# Mutating a minibinder against ribonuclease P protein

The target was the ribonuclease P protein component from a Gammaproteobacteria bacterium.

Target sequence: MAACSWGTLGEADSPGGVQTTSSMATQSFGKDRRLRSRAEFDPVFDQTQVRLSRRGIVMLARRNQLSRSRLGMVVPKKSLNLASDRSRLKRVIREAFRRDQTLHQGSGVDVVVLSRPGFRAKDSRALLLDLFGQLKQCFAALECG

Starting binder: PPDIYYILYEDQDGNQMDEMVDSKEELKELLEEIKREGYDQSTVVIYLEQDGKYRRYYPEELQ

The two are predicted to dock like this:
């Protein structure tokens, strides 16, 4: 069940585009594609536009005012006890985020993916692919409505 | 379903630390531990999950 809310998304705030320090920025998942500070996390939690939840994974998202999408991950030890499992989940999330072509075209989206108590790591790749697919459908619906 | 508190903060090296507790008592204990360990208090943020909704949670609410 997608919880979509209406909002006017601002286009990129600079016509010159995003300046990168790397000639290969589009080929890697760099720090400019991560949510890192509370100032970056807060709007996604407080002003969520799309909220998806399935089998212990929650995806929160909103349009940003950038020409790029960013990913935040919250995978607490209590949700997934083994460090190797947490690392594997984070890798699956990053891969799903990075490889989604439509998520990175046009106006940017800030996405937070978090694991809740009781989450089981099995089948997480399929789960994340489905959730990112639903996320795109929700934003398309918001913009066509 | 119980209220869930997600706590994000940075360790001494600037790495993101993620913690989760499901009671105000555990939250108080965790916040005191973070302070005792000398971590930068300005990086601490709490999000409350309640009935499938999320909001910023402020330590002053722990009264």

All structures and effects on binding here are a model's predictions, presumably reasonable but not measured.

## L8K+V21I+K53F

Binder L8, on the first strand, rested against target F41 and V74. V21 only grazed target K78, and K53 had no consistent partner. Predicted affinity decreased sharply, and the variant could not be placed reliably on the target. A lysine in a hydrophobic contact was the likeliest culprit, although it was not tested alone.

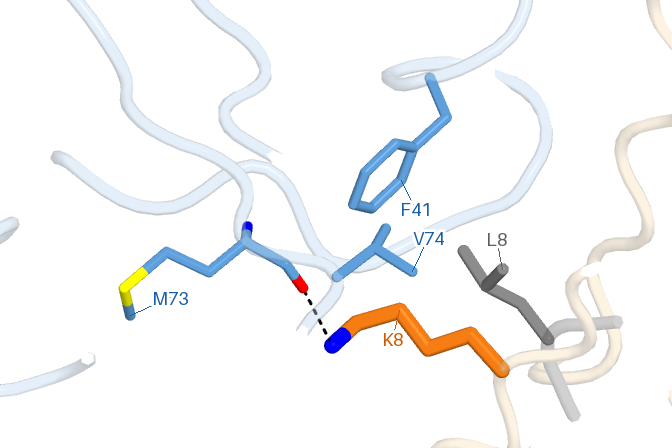
L8K near target F41, M73 and V74, with the old side chain gray, the new one orange and target residues blue. Here and below, any dashes link polar atoms that lie close in one sampled model; the description keeps to bonds found in a majority of the models.

## D22Y

Binder D22 sat in a loop with no lasting target contact. With tyrosine there, the modelled interface improved, and this variant became the parent. Y22 lay against target P117, while binder M20 gained a backbone hydrogen bond to target K78. The ring's contact with proline probably helped outweigh the loss of M20's contact with target S79 and of the salt bridge from binder E26 to K78.

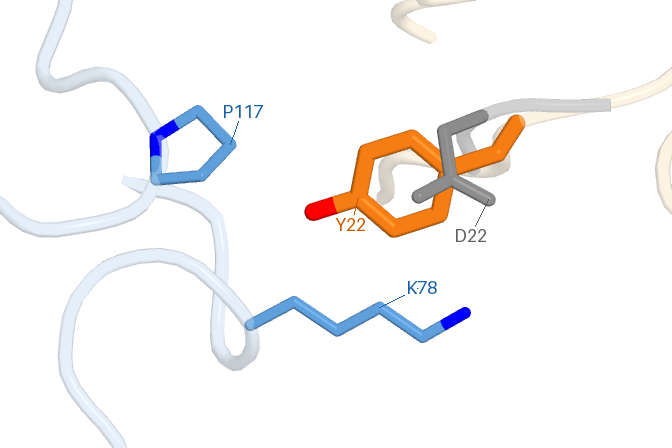
D22Y with target K78 and P117.

## M20L

On the second strand, binder M20 touched target P76, K78 and P117. Leucine was predicted to be advantageous and was carried forward. It reached the same residues, so the contacts did not explain the gain. Perhaps the less flexible side chain cost less to hold in place.

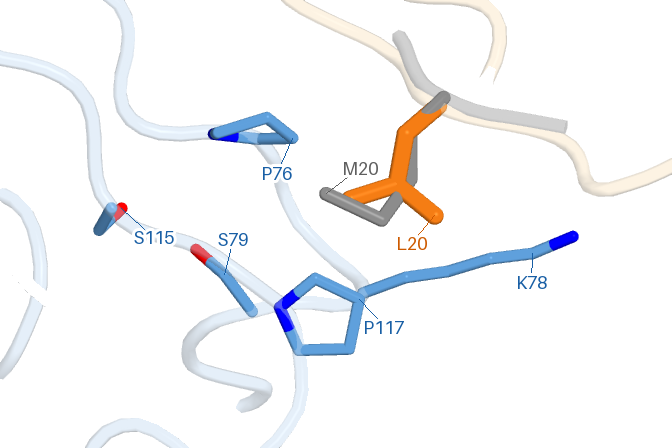
M20L among target P76, K78 and P117.

## E19L

The neighboring binder residue, E19, just brushed target P76. The leucine variant was expected to be a weaker binder and was dropped. L19 made the same marginal contact, so it presumably added hydrophobic surface with little to bury it against.

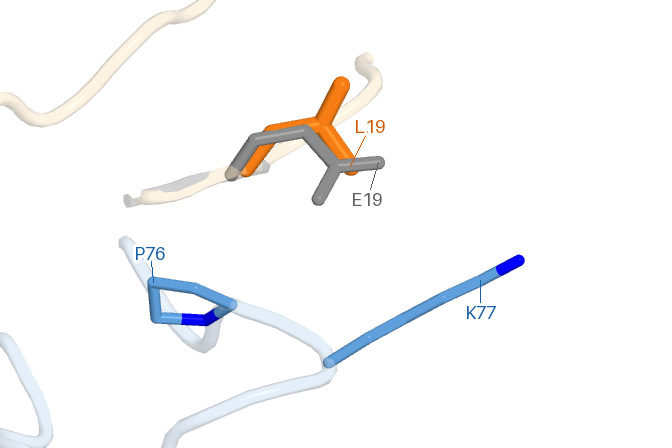
E19L near target P76 and K77.

## Q41E+V44I+V45A

All of these binder positions lay near target R38: loop residue Q41 grazed it, V44 hydrogen-bonded to it through the backbone, and V45 leaned on it from the third strand. Predicted affinity increased, making this the new parent. I44 and A45 preserved their predecessors' contacts, while E41 had no steady partner. Alanine may have left the arginine more room, but no mutation could be credited individually.

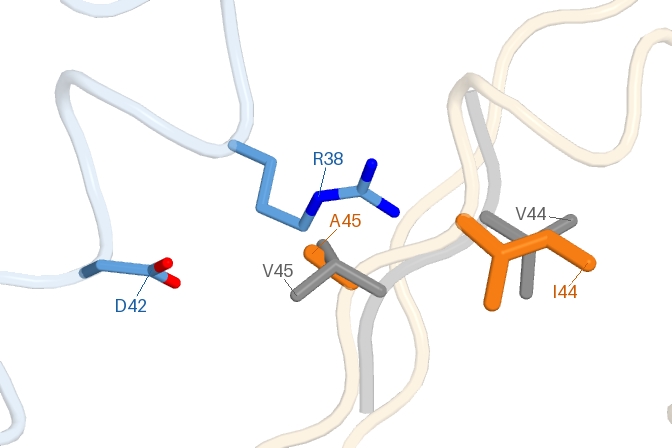
V44I and V45A beside target R38 and D42.

## R56P

Binder R56, on the fourth strand, formed a salt bridge with target D42 and a backbone hydrogen bond to target D46, but also lay against the like-charged target R38. Proline was predicted to be tolerated, without displacing the parent. It nestled against target D42, F45 and D46, although binder S42 lost its hydrogen bond to R38. New packing and relief of repulsion may have offset the missing polar interactions.

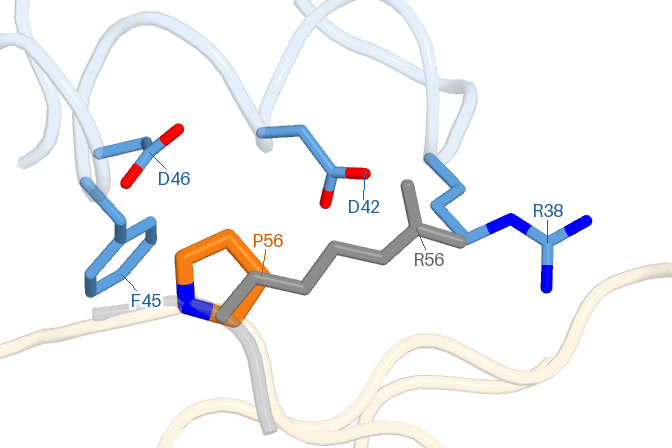
R56P with target R38, D42, F45 and D46.

## L20D

In the parent, binder L20 contacted target P76, K78 and P117, with its backbone hydrogen-bonded to K78. The modelled interface deteriorated with aspartate, so leucine stayed. D20 bonded to the backbone of K78 but no longer reached P117. Even a new salt bridge from binder D18 to target K90 did not compensate, suggesting that position 20 favored nonpolar packing.

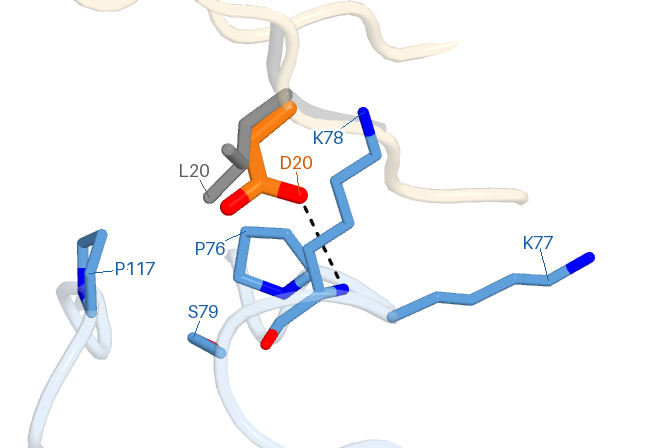
L20D among target P76, K78 and P117.

## I4S+Y47F+Y54F

Binder I4 touched target P117. Y47 lay against target F41, D42 and F45 and hydrogen-bonded to D42, while Y54 covered target F45, R51, V58 and L60. The combination was predicted to be very damaging and was discarded.

S4 lost P117, as did binder Y22. F47 kept its packing but, lacking a hydroxyl, made no hydrogen bonds. F54 exchanged R51 and V58 for target L114. Any of these changes could have contributed.

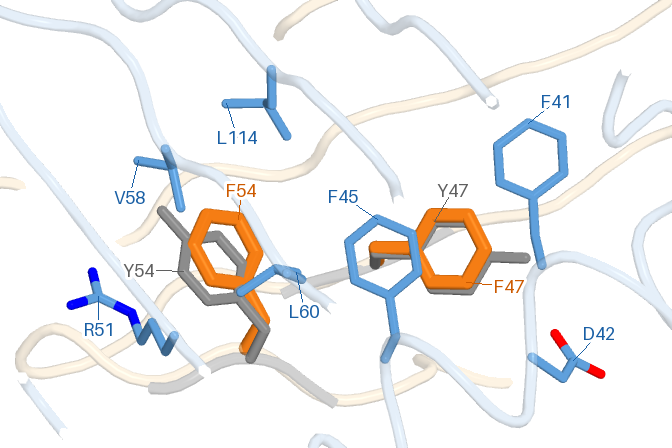
Y47F and Y54F with target F41, D42, F45, R51, V58, L60 and L114.

## R56W

This mutation put a bulky ring in place of binder R56, the salt-bridge partner of target D42. The variant was expected to be a much weaker binder than the parent, which was retained. W56 touched target D42 and D46 without the polar bonds, and binder S42 and I44 both lost their backbone hydrogen bonds to target R38. Since proline had been tolerated without the salt bridge, tryptophan's bulk was the more plausible problem.

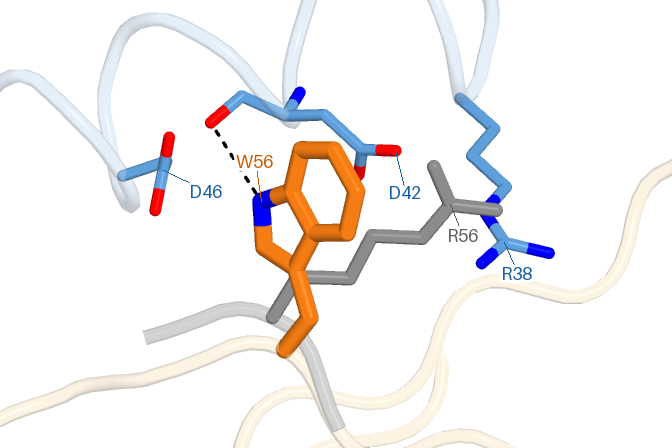
R56W beside target R38, D42 and D46.

## Y6W+Y47D+K53E

Binder Y6 rested on target P76 and L114, Y47 sat against target F41, D42 and F45, and K53 skimmed target R51. Predicted affinity decreased steeply, with no trustworthy binding arrangement, and the parent stood. Aspartate at 47 would have removed a ring and brought a negative charge toward D42, while tryptophan at 6 may have been too large. Neither explanation was isolated.

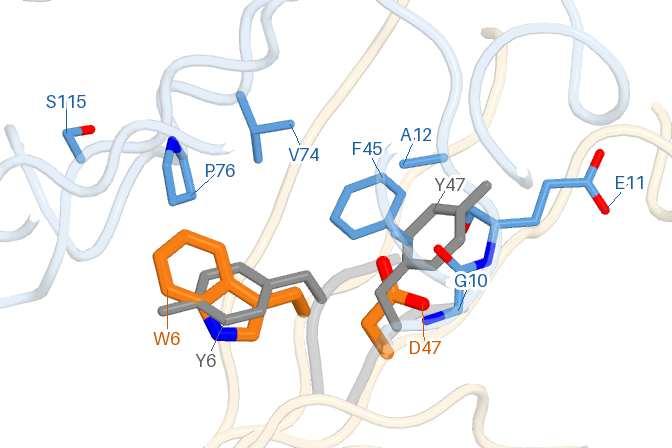
Y6W and Y47D with target residues including F45, V74 and P76.

## Y6K+L8F+Y22F

These binder residues all met nonpolar target side chains: Y6 at P76 and L114, L8 at F41 and V74, and Y22 at P117. Mutating them together was predicted to be severely damaging, so none was kept. The model found no convincing placement for the binder. Charge at 6 or crowding at 8 could have been responsible, and the effect of Y22F remained unknown.

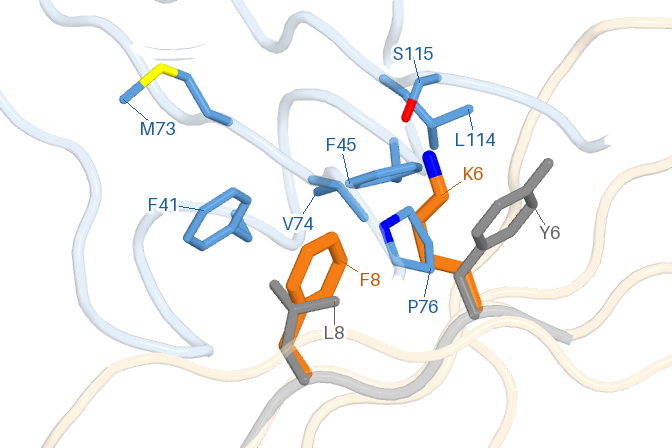
Y6K and L8F, overlaid on the parent's pose, near target F41, V74, P76 and L114.

## K53E

Binder K53, on the fourth strand, made only glancing contact with target R51. Reversing its charge left predicted affinity about the same, and the parent was unchanged. E53 did form a salt bridge with R51, but such pairs often add little when exposed to water. This suggested that Y6W, Y47D or both had driven the earlier predicted loss.

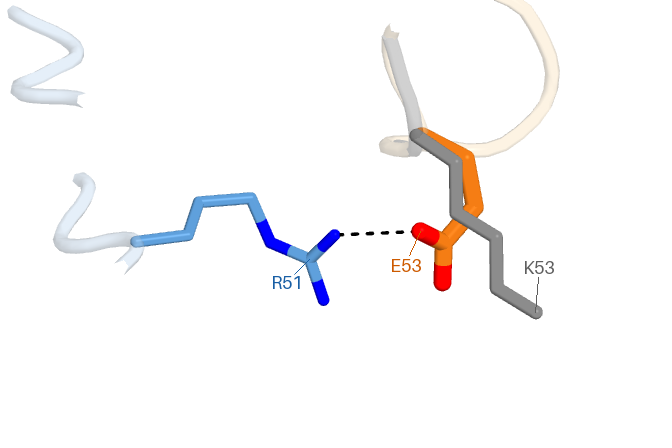
K53E next to target R51.

## Y6I+T43E+R55K

Binder Y6 bridged target P76 and L114, loop residue T43 had no regular partner, and R55 lightly touched target F45 and D46. The modelled interface deteriorated, and the variant was set aside.

I6 kept only L114, while E43 and K55 made marginal contacts. Binder D18 also lost its packing against target V75 and P76, and binder I44 its hydrogen bond to target R38. Removing the ring at 6 may have loosened this region, though the other mutations could share the blame.

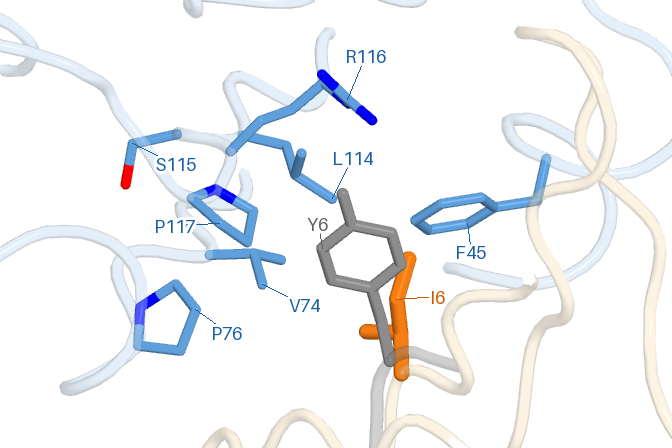
Y6I with target V74, P76 and L114.

## L20E

Here glutamate replaced binder L20, which sat among target P76, K78 and P117. Predicted affinity decreased, so leucine was again retained. E20 reached the same residues, but lacked the backbone hydrogen bond and formed no salt bridge with K78. As with aspartate, placing a carboxylate against a largely nonpolar surface probably carried a cost.

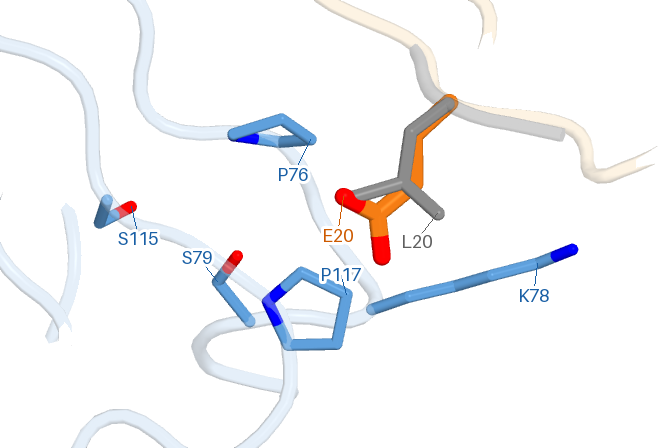
L20E among target P76, K78 and P117.

## D18E

Binder D18, on the second strand, lay along target V74, V75 and P76 and hydrogen-bonded to the V75 backbone. The longer acid was predicted to be tolerated, with no clear advantage, and was not adopted. E18 kept the hydrogen bond and formed a salt bridge with target K90, but gave up packing against V75 and P76, apparently an even trade.

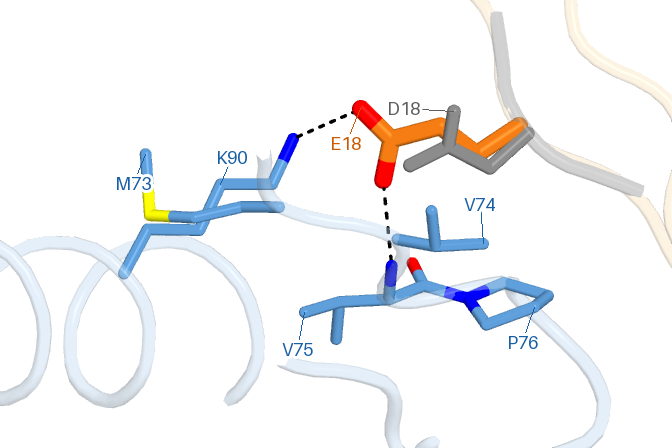
D18E with target V74, V75, P76 and K90.

## Y47Q

Binder Y47, on the third strand, set its ring against target F41, D42 and F45 and hydrogen-bonded to both the side chain and backbone of D42. With glutamine, the design was expected to be a far weaker binder, and the parent remained. Q47 touched only F45. Binder Y54 also lost target F45 and L60, and binder Y6 lost target P76, suggesting that Y47 helped seat the whole binding face.

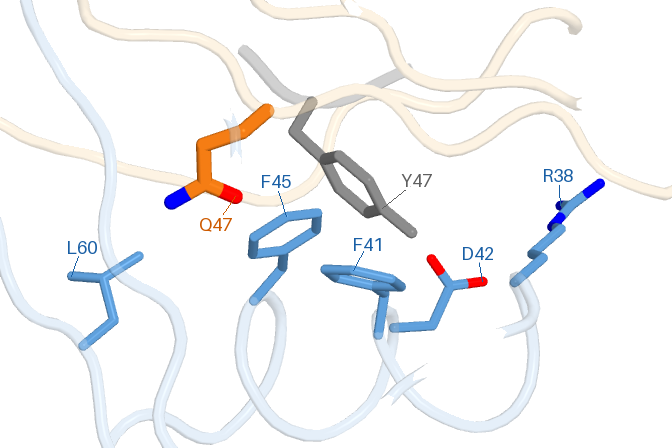
Y47Q with target F41, D42, F45 and L60.

## The final design and what the predictions favor

The best design carried M20L+D22Y+Q41E+V44I+V45A. It had a confidently modelled interface and was expected to be a much stronger binder than the starting design.

Final binder: PPDIYYILYEDQDGNQMDELVYSKEELKELLEEIKREGYDESTIAIYLEQDGKYRRYYPEELQ

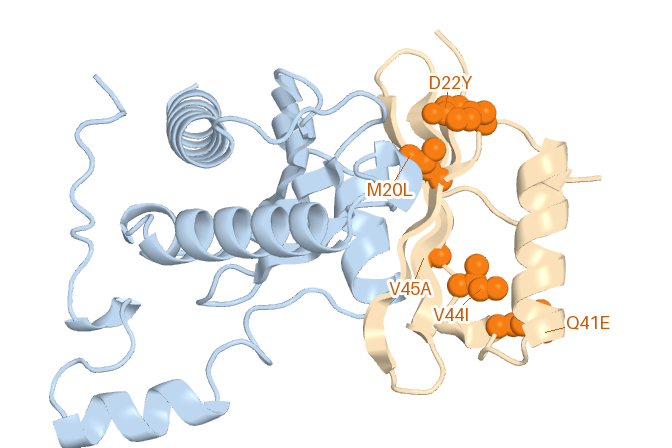
The final complex, with the target pale blue, the binder pale orange and the mutated side chains as orange spheres.

The predictions favored a binder that covered the target's hydrophobic surface and anchored that packing with hydrogen bonds. Tyrosine at binder position 47 had the clearest support, offering a ring for target F41 and F45 and a hydroxyl for D42. Binder I4, Y6, L8 and Y54 also looked worth keeping, although they were only mutated in combinations. Around target P76 and P117, the model preferred leucine at binder position 20 and tyrosine at 22.

The polar anchors ran from binder Q16 and D18 to the backbone of target M73 and V75, from the binder backbone at 42 and 44 to target R38, and from binder E49 to target R116. Position 18 accepted either acid, and position 56 accepted arginine or proline.

The predictions argued against acids at binder position 20, leucine at 19, tryptophan at 56 and loss of the ring at 47. New salt bridges to target R51 or K90 brought no clear predicted gain.